# Fitting a minibinder to an SseB domain protein

A phenylalanine in a loop, just past a helix bearing leucines and charged side chains, marks this site on a Streptomyces SseB protein N-terminal domain-containing protein. Nearby strands add tyrosines, glutamates and small polar residues. The binder has 91 residues, and every swap is made in the best design so far, called the current lead. All structures and outcomes here are computed predictions, and real binding may differ.

Target sequence: MTPPEPHAHGGRAHHDRARPPRPHTLAQPTEALLSTSPLPEAAESEHDQPLTLAILRRLVGNDWARLPGSTLVVLSADPEGNGYSPFSTYERARYAPEDDGLRGEVYPLESELANDPDLRRLFPQIPDNAVAALVIYPLG

Starting binder: RRRRRVVVVLRVVDEDGDEYEFEAVLVEERNPRTGRIYVLVWYELRRAETGEVVARGPFPLRGPLDEDFLERLRARILDVIARAKRRRRRR

The predicted pose of the binder on its target:
Amino acid sequence: MTPPEPHAHGGRAHHDRARPPRPHTLAQPTEALLSTSPLPEAAESEHDQPLTLAILRRLVGNDWARLPGSTLVVLSADPEGNGYSPFSTYERARYAPEDDGLRGEVYPLESELANDPDLRRLFPQIPDNAVAALVIYPLG
Amino acid sequence: RRRRRVVVVLRVVDEDGDEYEFEAVLVEERNPRTGRIYVLVWYELRRAETGEVVARGPFPLRGPLDEDFLERLRARILDVIARAKRRRRRR
């Protein structure tokens, strides 16, 4: 159902029929539907592309372009959603994905290993499948 | 160079009584945008009895390397252990 064209967004949306922003927030009897299981996790696995800087730039420039600059970026504190925390810091590193594509290990840069025998002992070899990565750490 | 660097080896016992060895290189880092000091911890966590590596990688902690740092580090190591155990448990 394509209501009367979104490109008229310059004006105000006075029309209920143009769908005030609640077509998906409209109160169909969705609370019972909301209790249904999230079976689509398998589909999300099939579509797992890693977030790259190229994809991130596209999100910032397109999907998020109209968000206020004060919009907070919040990170999940773990993969199971047990908590949320804002950004703390980042590091450049190497990332070696495991076969499942959902996990991996982080290694120091070779330049850091070259100058640090103790670090080299802990990380004797960066795996051949490791790629350049930017690691983003949550505050908490 | 201005960054402090420390190597540690710690024995840690979790709430279940299981023993681990935590070996790490601790590096003070300065955030180039804010100037604040944090400690990047590059570590390997092993079961004490077997030597099996159960986790490795980095995490940051609030700096500097001061008297209270080891307490913050031990608390984080316990969280790392708990997370590693959740990954290995059958439910």

## 1. Arg5Glu and Phe59Asp

Problem: What happens when strands 1 and 4 each receive an acidic residue?

Solution: The predicted loss is large, and the candidate has no reliable pose. Arg5 forms salt bridges with target Asp116 and Asp118, which a glutamate would probably repel. Phe59 only grazes target Tyr137. Charge reversal is a plausible cause, but the swaps are not separated. The starting design remains the current lead.

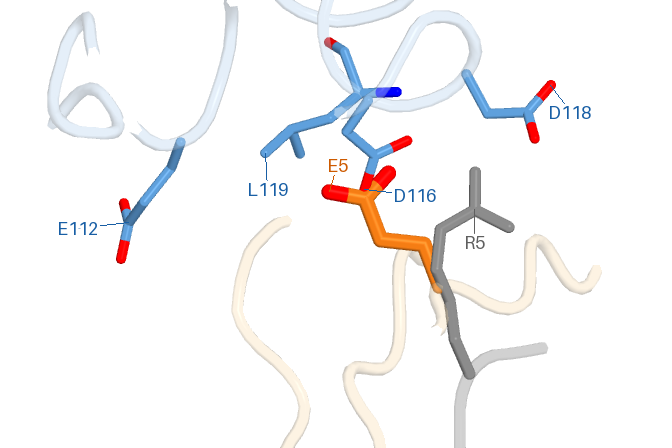
Arg5Glu overlaid on the earlier pose near target Asp116 and Asp118, with the old side chain gray, the new one orange and target residues blue, as in all close-ups. Throughout, dashed lines are the polar contacts of just the one model drawn; a bond that most other predictions lack is treated as absent in the text.

## 2. Phe59Met

Problem: What does a flexible methionine do in place of this ring?

Solution: Predicted binding is essentially unchanged. Methionine brushes target Tyr137 just as phenylalanine does, although binder Arg56 stops packing against target Phe123. The ring appears dispensable, but the swap is not kept.

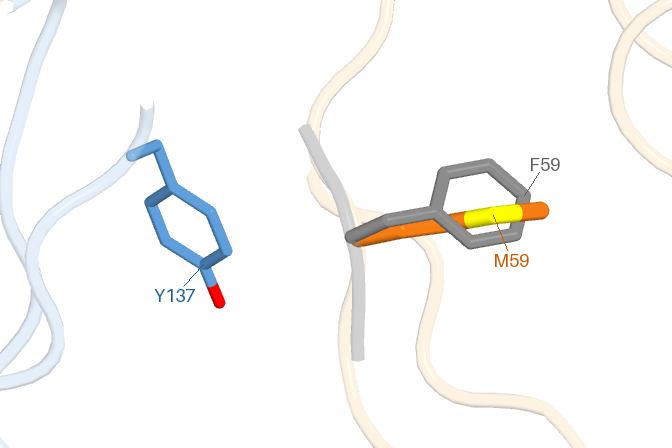
Phe59Met beside target Tyr137.

## 3. Val7Asn and Arg83Tyr

Problem: How does the binder respond to an amide on strand 1 and a tyrosine on its helix?

Solution: Predicted affinity stays about level. Asn7 keeps valine's packing against target Asp118 and adds a hydrogen bond, but binder Arg5 loses its hold on that aspartate, so one interaction may simply replace another. Tyr83 gives up arginine's faint contact with target Ala77, Asp78 and Pro79. Neither swap is retained.

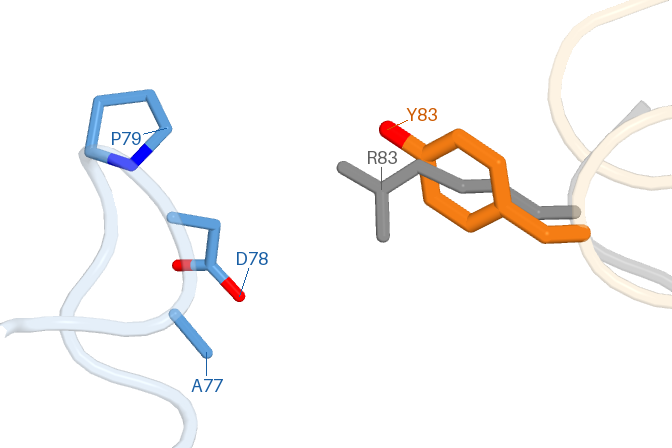
Arg83Tyr with target Ala77, Asp78 and Pro79.

## 4. Glu23Arg

Problem: What follows from reversing this charge on strand 2?

Solution: There is no clear predicted gain or loss. The salt bridge to target Arg121 becomes an encounter between positive charges, while packing against target Leu122 persists. That packing may matter more than the charge, since water weakens surface salt bridges. Glu23 stays.

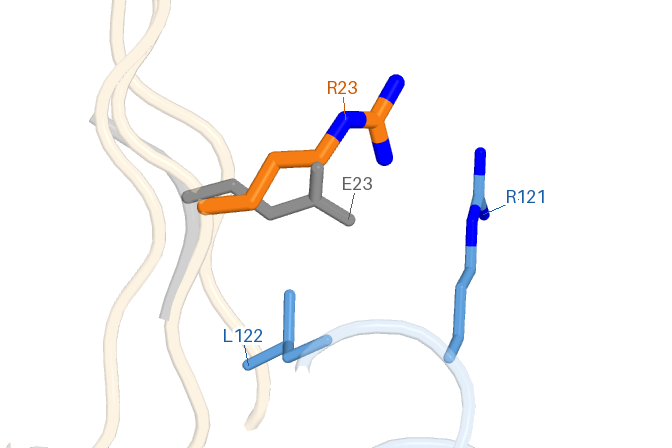
Glu23Arg next to target Arg121 and Leu122.

## 5. Val25Ala and Arg56Leu

Problem: What is the effect of shortening side chains on strands 2 and 4?

Solution: Predicted binding is reduced, with no dependable pose. In the current lead, Val25 rests against target Asp118 and Leu119, and Arg56 lies along target Glu105 and Phe123. Shorter replacements could leave gaps at either place. Both swaps are discarded.

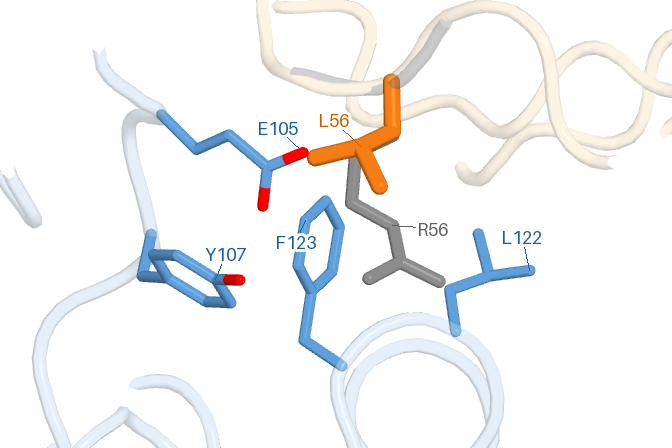
Arg56Leu overlaid on the earlier pose, among target Glu105, Tyr107, Leu122 and Phe123.

## 6. Arg83Tyr and Arg87Lys

Problem: How do these swaps on the binder's helix affect the interface?

Solution: Predicted affinity hardly moves. Binder Arg87 packs against the like-charged target Arg103; lysine preserves the packing and forms a salt bridge with target Glu98. Tyr83 again finds no lasting partner. The more attractive charge pairing brings no evident benefit, and the current lead stands.

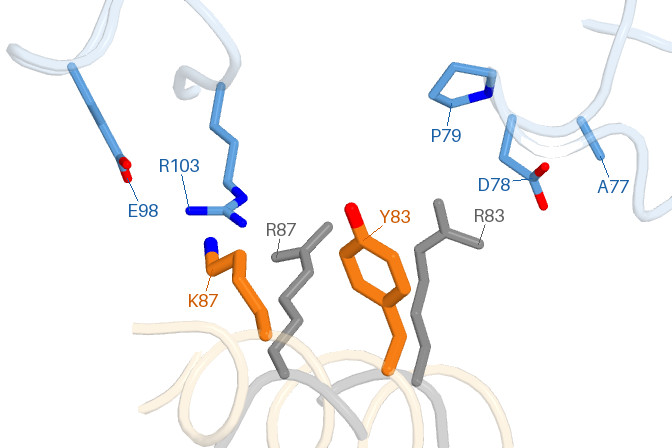
Arg87Lys and Arg83Tyr with target Ala77, Asp78, Pro79, Glu98 and Arg103.

## 7. Leu40His and Arg62Asn

Problem: What do histidine on strand 3 and asparagine on strand 4 change?

Solution: The pair gives a predicted gain. Leu40 only packs against target Glu91, whereas histidine also hydrogen-bonds to it, as binder Tyr38 ceases to. Arg62 has no stable contact, but asparagine bonds to the backbone of target Leu139. Binder Pro58 also gains packing on target Glu91, and binder Arg90 a salt bridge to target Glu80.

Compact hydrogen-bonding side chains seem to suit these polar partners, though neither swap can claim the credit alone. This candidate becomes the current lead.

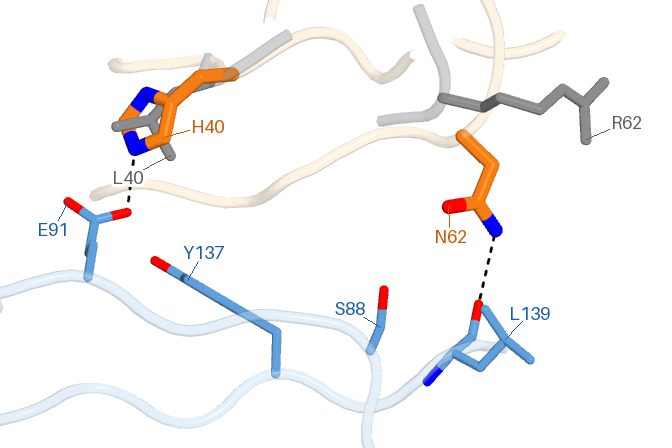
Leu40His and Arg62Asn with target Ser88, Glu91, Tyr137 and Leu139.

## 8. Glu44Ala and Arg83Met

Problem: What happens when these charged residues become nonpolar?

Solution: Predicted affinity is higher, and both swaps join the current lead. Position 44 on strand 3 skims target Leu122 before and after, and position 83 has no persistent contact in either form. Binder Arg90 even loses its salt bridge to target Glu80. The contacts do not explain this result.

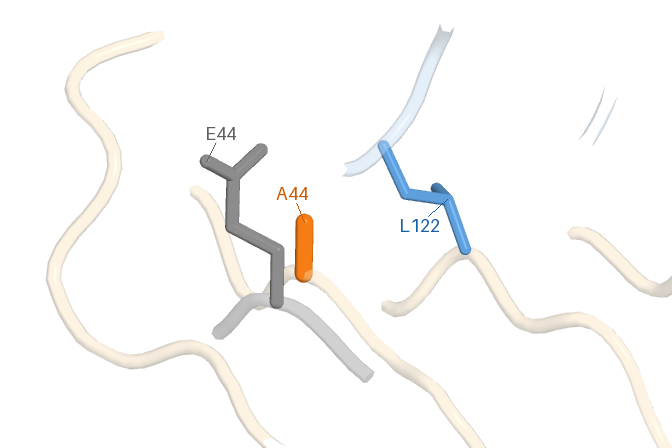
Glu44Ala near target Leu122.

## 9. Pro60Leu

Problem: How does leucine compare with proline on strand 4?

Solution: Predicted binding is improved. Both residues pack against target Tyr137, and binder Arg56 now hydrogen-bonds to the backbone of target Leu122. Leucine may fit the tyrosine ring better, or removing proline's backbone constraint may let the strand settle. Leu60 is carried forward.

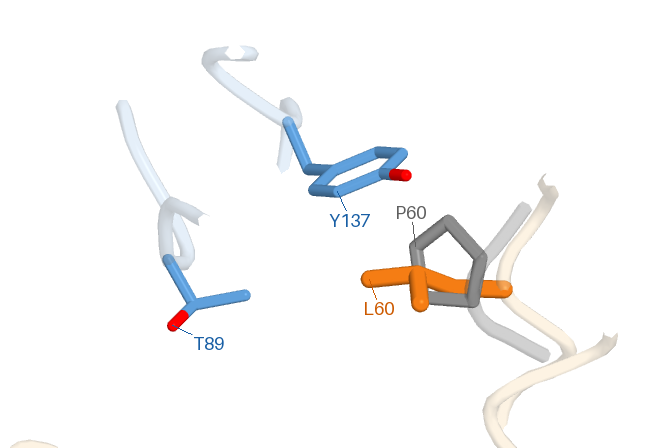
Pro60Leu beside target Thr89 and Tyr137.

## 10. Leu60Phe

Problem: What does an aromatic ring do at the same position?

Solution: It brings a predicted loss. Phenylalanine keeps the packing against target Tyr137 and also reaches target Thr89, but binder His40 no longer packs against target Glu91. The bulkier ring may disturb the neighbouring fit. Leucine stays.

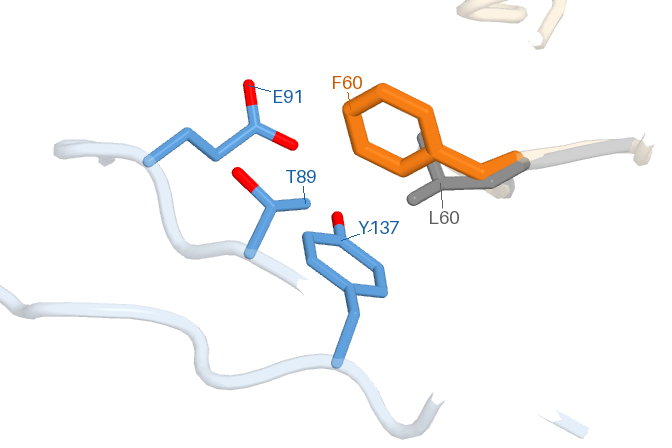
Leu60Phe among target Thr89, Glu91 and Tyr137.

## 11. Gly57His and Arg91Leu

Problem: What comes of adding a side chain on strand 4 and changing the binder's last residue?

Solution: Predicted affinity is lower. Gly57 lightly touches target Val106 and Phe123, while histidine brushes target Glu105 instead. Binder Arg56 loses its packing on target Tyr107 and its bond to the target Leu122 backbone. Binder position 91 has no regular contact either way, so crowding at 57 is the likelier explanation. The candidate is set aside.

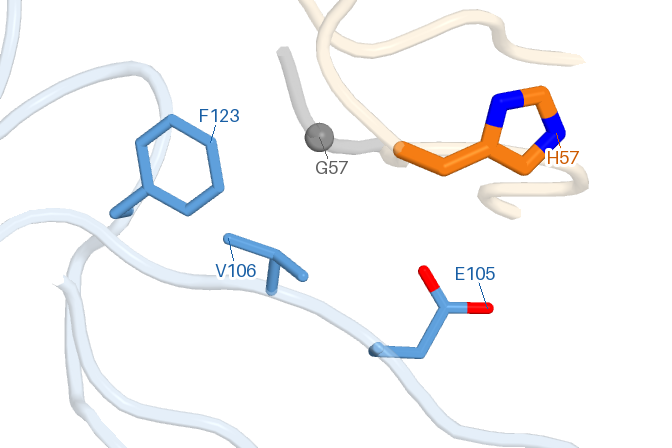
Gly57His with target Glu105, Val106 and Phe123.

## 12. Val25Ile and Arg91Leu

Problem: How does that terminal swap fare alongside a larger residue on strand 2?

Solution: Predicted binding is about the same. Ile25 retains valine's contacts with target Asp118 and Leu119 and extends to target Leu122, while binder Leu91 still has no firm partner. There seems to be room for the extra carbon but little reward. Neither swap is adopted.

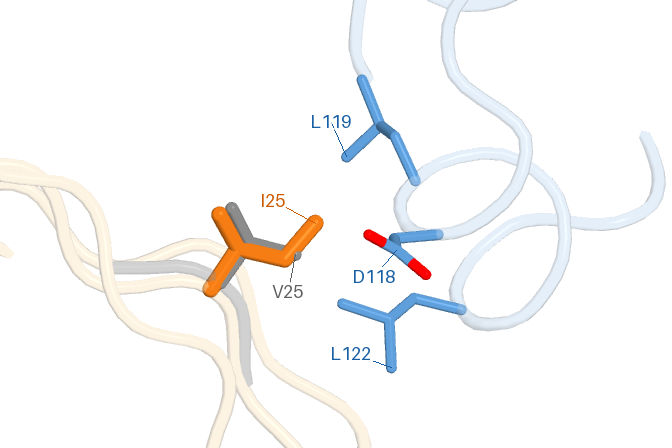
Val25Ile against target Asp118, Leu119 and Leu122.

## 13. Phe59Leu and Arg87Lys

Problem: What results from pairing leucine on strand 4 with lysine on the helix?

Solution: The candidate roughly matches the current lead in predicted affinity and does not replace it. Leu59 loses phenylalanine's glancing contact with target Tyr137. Lys87 trades its proximity to target Arg103 for a salt bridge with target Glu98, while binder Asn62 loses its bond to the target Leu139 backbone. These changes may be minor or may cancel.

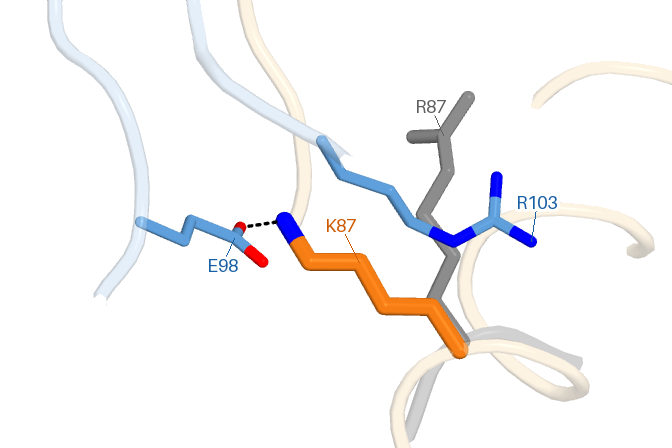
Arg87Lys with target Glu98 and Arg103.

## 14. Trp42Asp and Arg46Glu

Problem: What do acidic residues do at these strand 3 positions?

Solution: Predicted affinity is far lower, and no convincing pose emerges. Trp42 nestles among target Val106, Tyr107, Pro108, Leu119 and Phe123, whereas Arg46 only grazes target Arg121. A small, charged aspartate is a poor match for that hydrophobic patch, making tryptophan's removal the probable, though not isolated, cause. Both swaps are dropped.

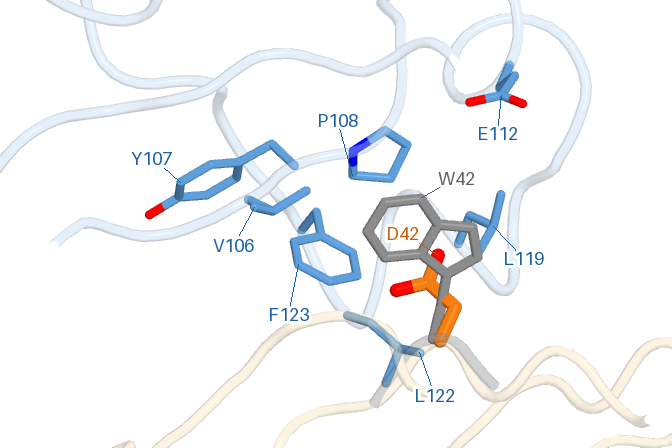
Trp42Asp overlaid on the earlier pose, with target Val106, Tyr107, Pro108, Leu119 and Phe123.

## 15. Arg33Val and Tyr43Ala

Problem: How does the binder handle smaller residues in a loop and on strand 3?

Solution: Predicted binding is reduced, so the current lead holds. Arg33 hydrogen-bonds to the backbone of target Phe87 and Ser88 and packs against that phenylalanine; valine keeps none of this. Ala43, like tyrosine, only skims target Leu122 and Phe123. Binder Val25 gains packing on target Leu122, but binder Arg56 loses its contacts with target Tyr107 and the Leu122 backbone. Either swap could be responsible.

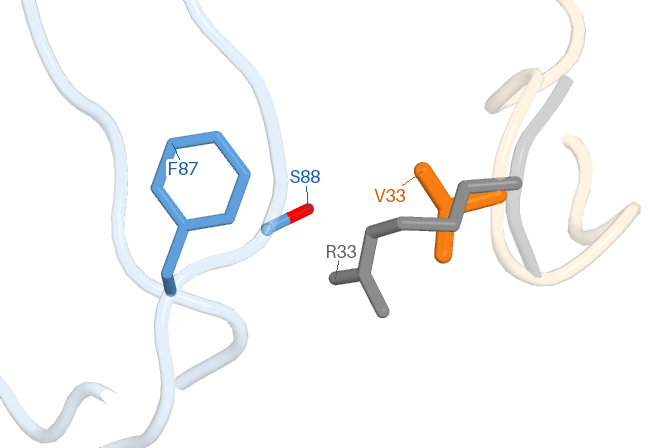
Arg33Val beside target Phe87 and Ser88.

## 16. Asn31Thr and Tyr43Arg

Problem: What happens with threonine on strand 2 and arginine on strand 3?

Solution: The result is a large predicted loss, and neither swap is kept. Asn31 hydrogen-bonds to the side chain and backbone of target Ser88, and threonine, perhaps too short, holds neither. Arg43 retains tyrosine's light contact with target Leu122 and Phe123.

Binder Arg33 and His40 stop packing against target Phe87 and Glu91, respectively, and binder Arg56 exchanges its bond to the target Leu122 backbone for one to target Tyr107. The disruption could stem from either swap.

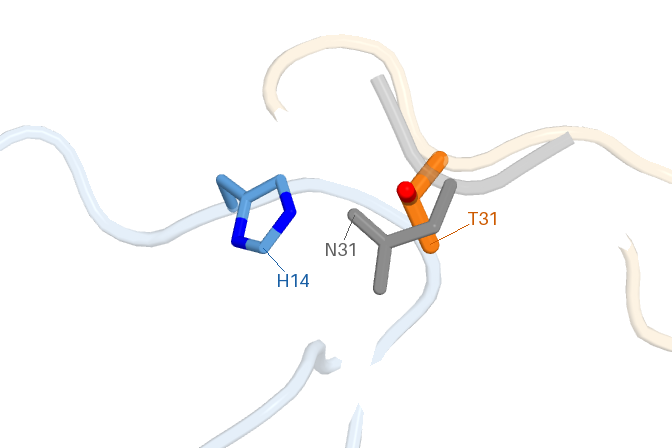
Asn31Thr with target His14, the earlier binder overlaid on the new pose.

## What this target wants from a binder

The best design is candidate 9, carrying Leu40His, Glu44Ala, Pro60Leu, Arg62Asn and Arg83Met. Its predicted binding is greatly improved over the start, and its interface is modelled with confidence.

Final binder: RRRRRVVVVLRVVDEDGDEYEFEAVLVEERNPRTGRIYVHVWYALRRAETGEVVARGPFLLNGPLDEDFLERLRARILDVIAMAKRRRRRR

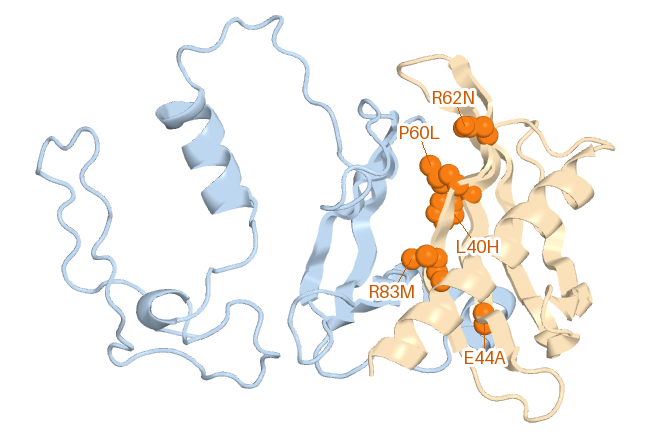
The final complex, with the target pale blue, the binder pale orange and side chains that differ from the start shown as orange spheres.

The predictions favor a large aromatic residue, binder Trp42, on the target's hydrophobic patch around Val106, Leu119 and Phe123. Nearby, they favor valine or isoleucine at binder position 25, the long Arg56 against target Tyr107 and Phe123, and glycine at 57. Against target Tyr137, leucine at 60 does better than proline or phenylalanine.

Around this core, the favored design matches the target's polar groups: binder Arg5 with Asp116 and Asp118, His40 with Glu91, Asn62 with the Leu139 backbone, and Asn31 and Arg33 with the Phe87–Ser88 segment. Most of these preferences rest on paired swaps, so individual contributions are uncertain.

The predictions argue against acids at binder positions 5 and 42, shortening 25 and 56 together, adding bulk at 57, and replacing Asn31 or Arg33 along with Tyr43. They offer little reward for adjusting charge pairing at 23 or 87.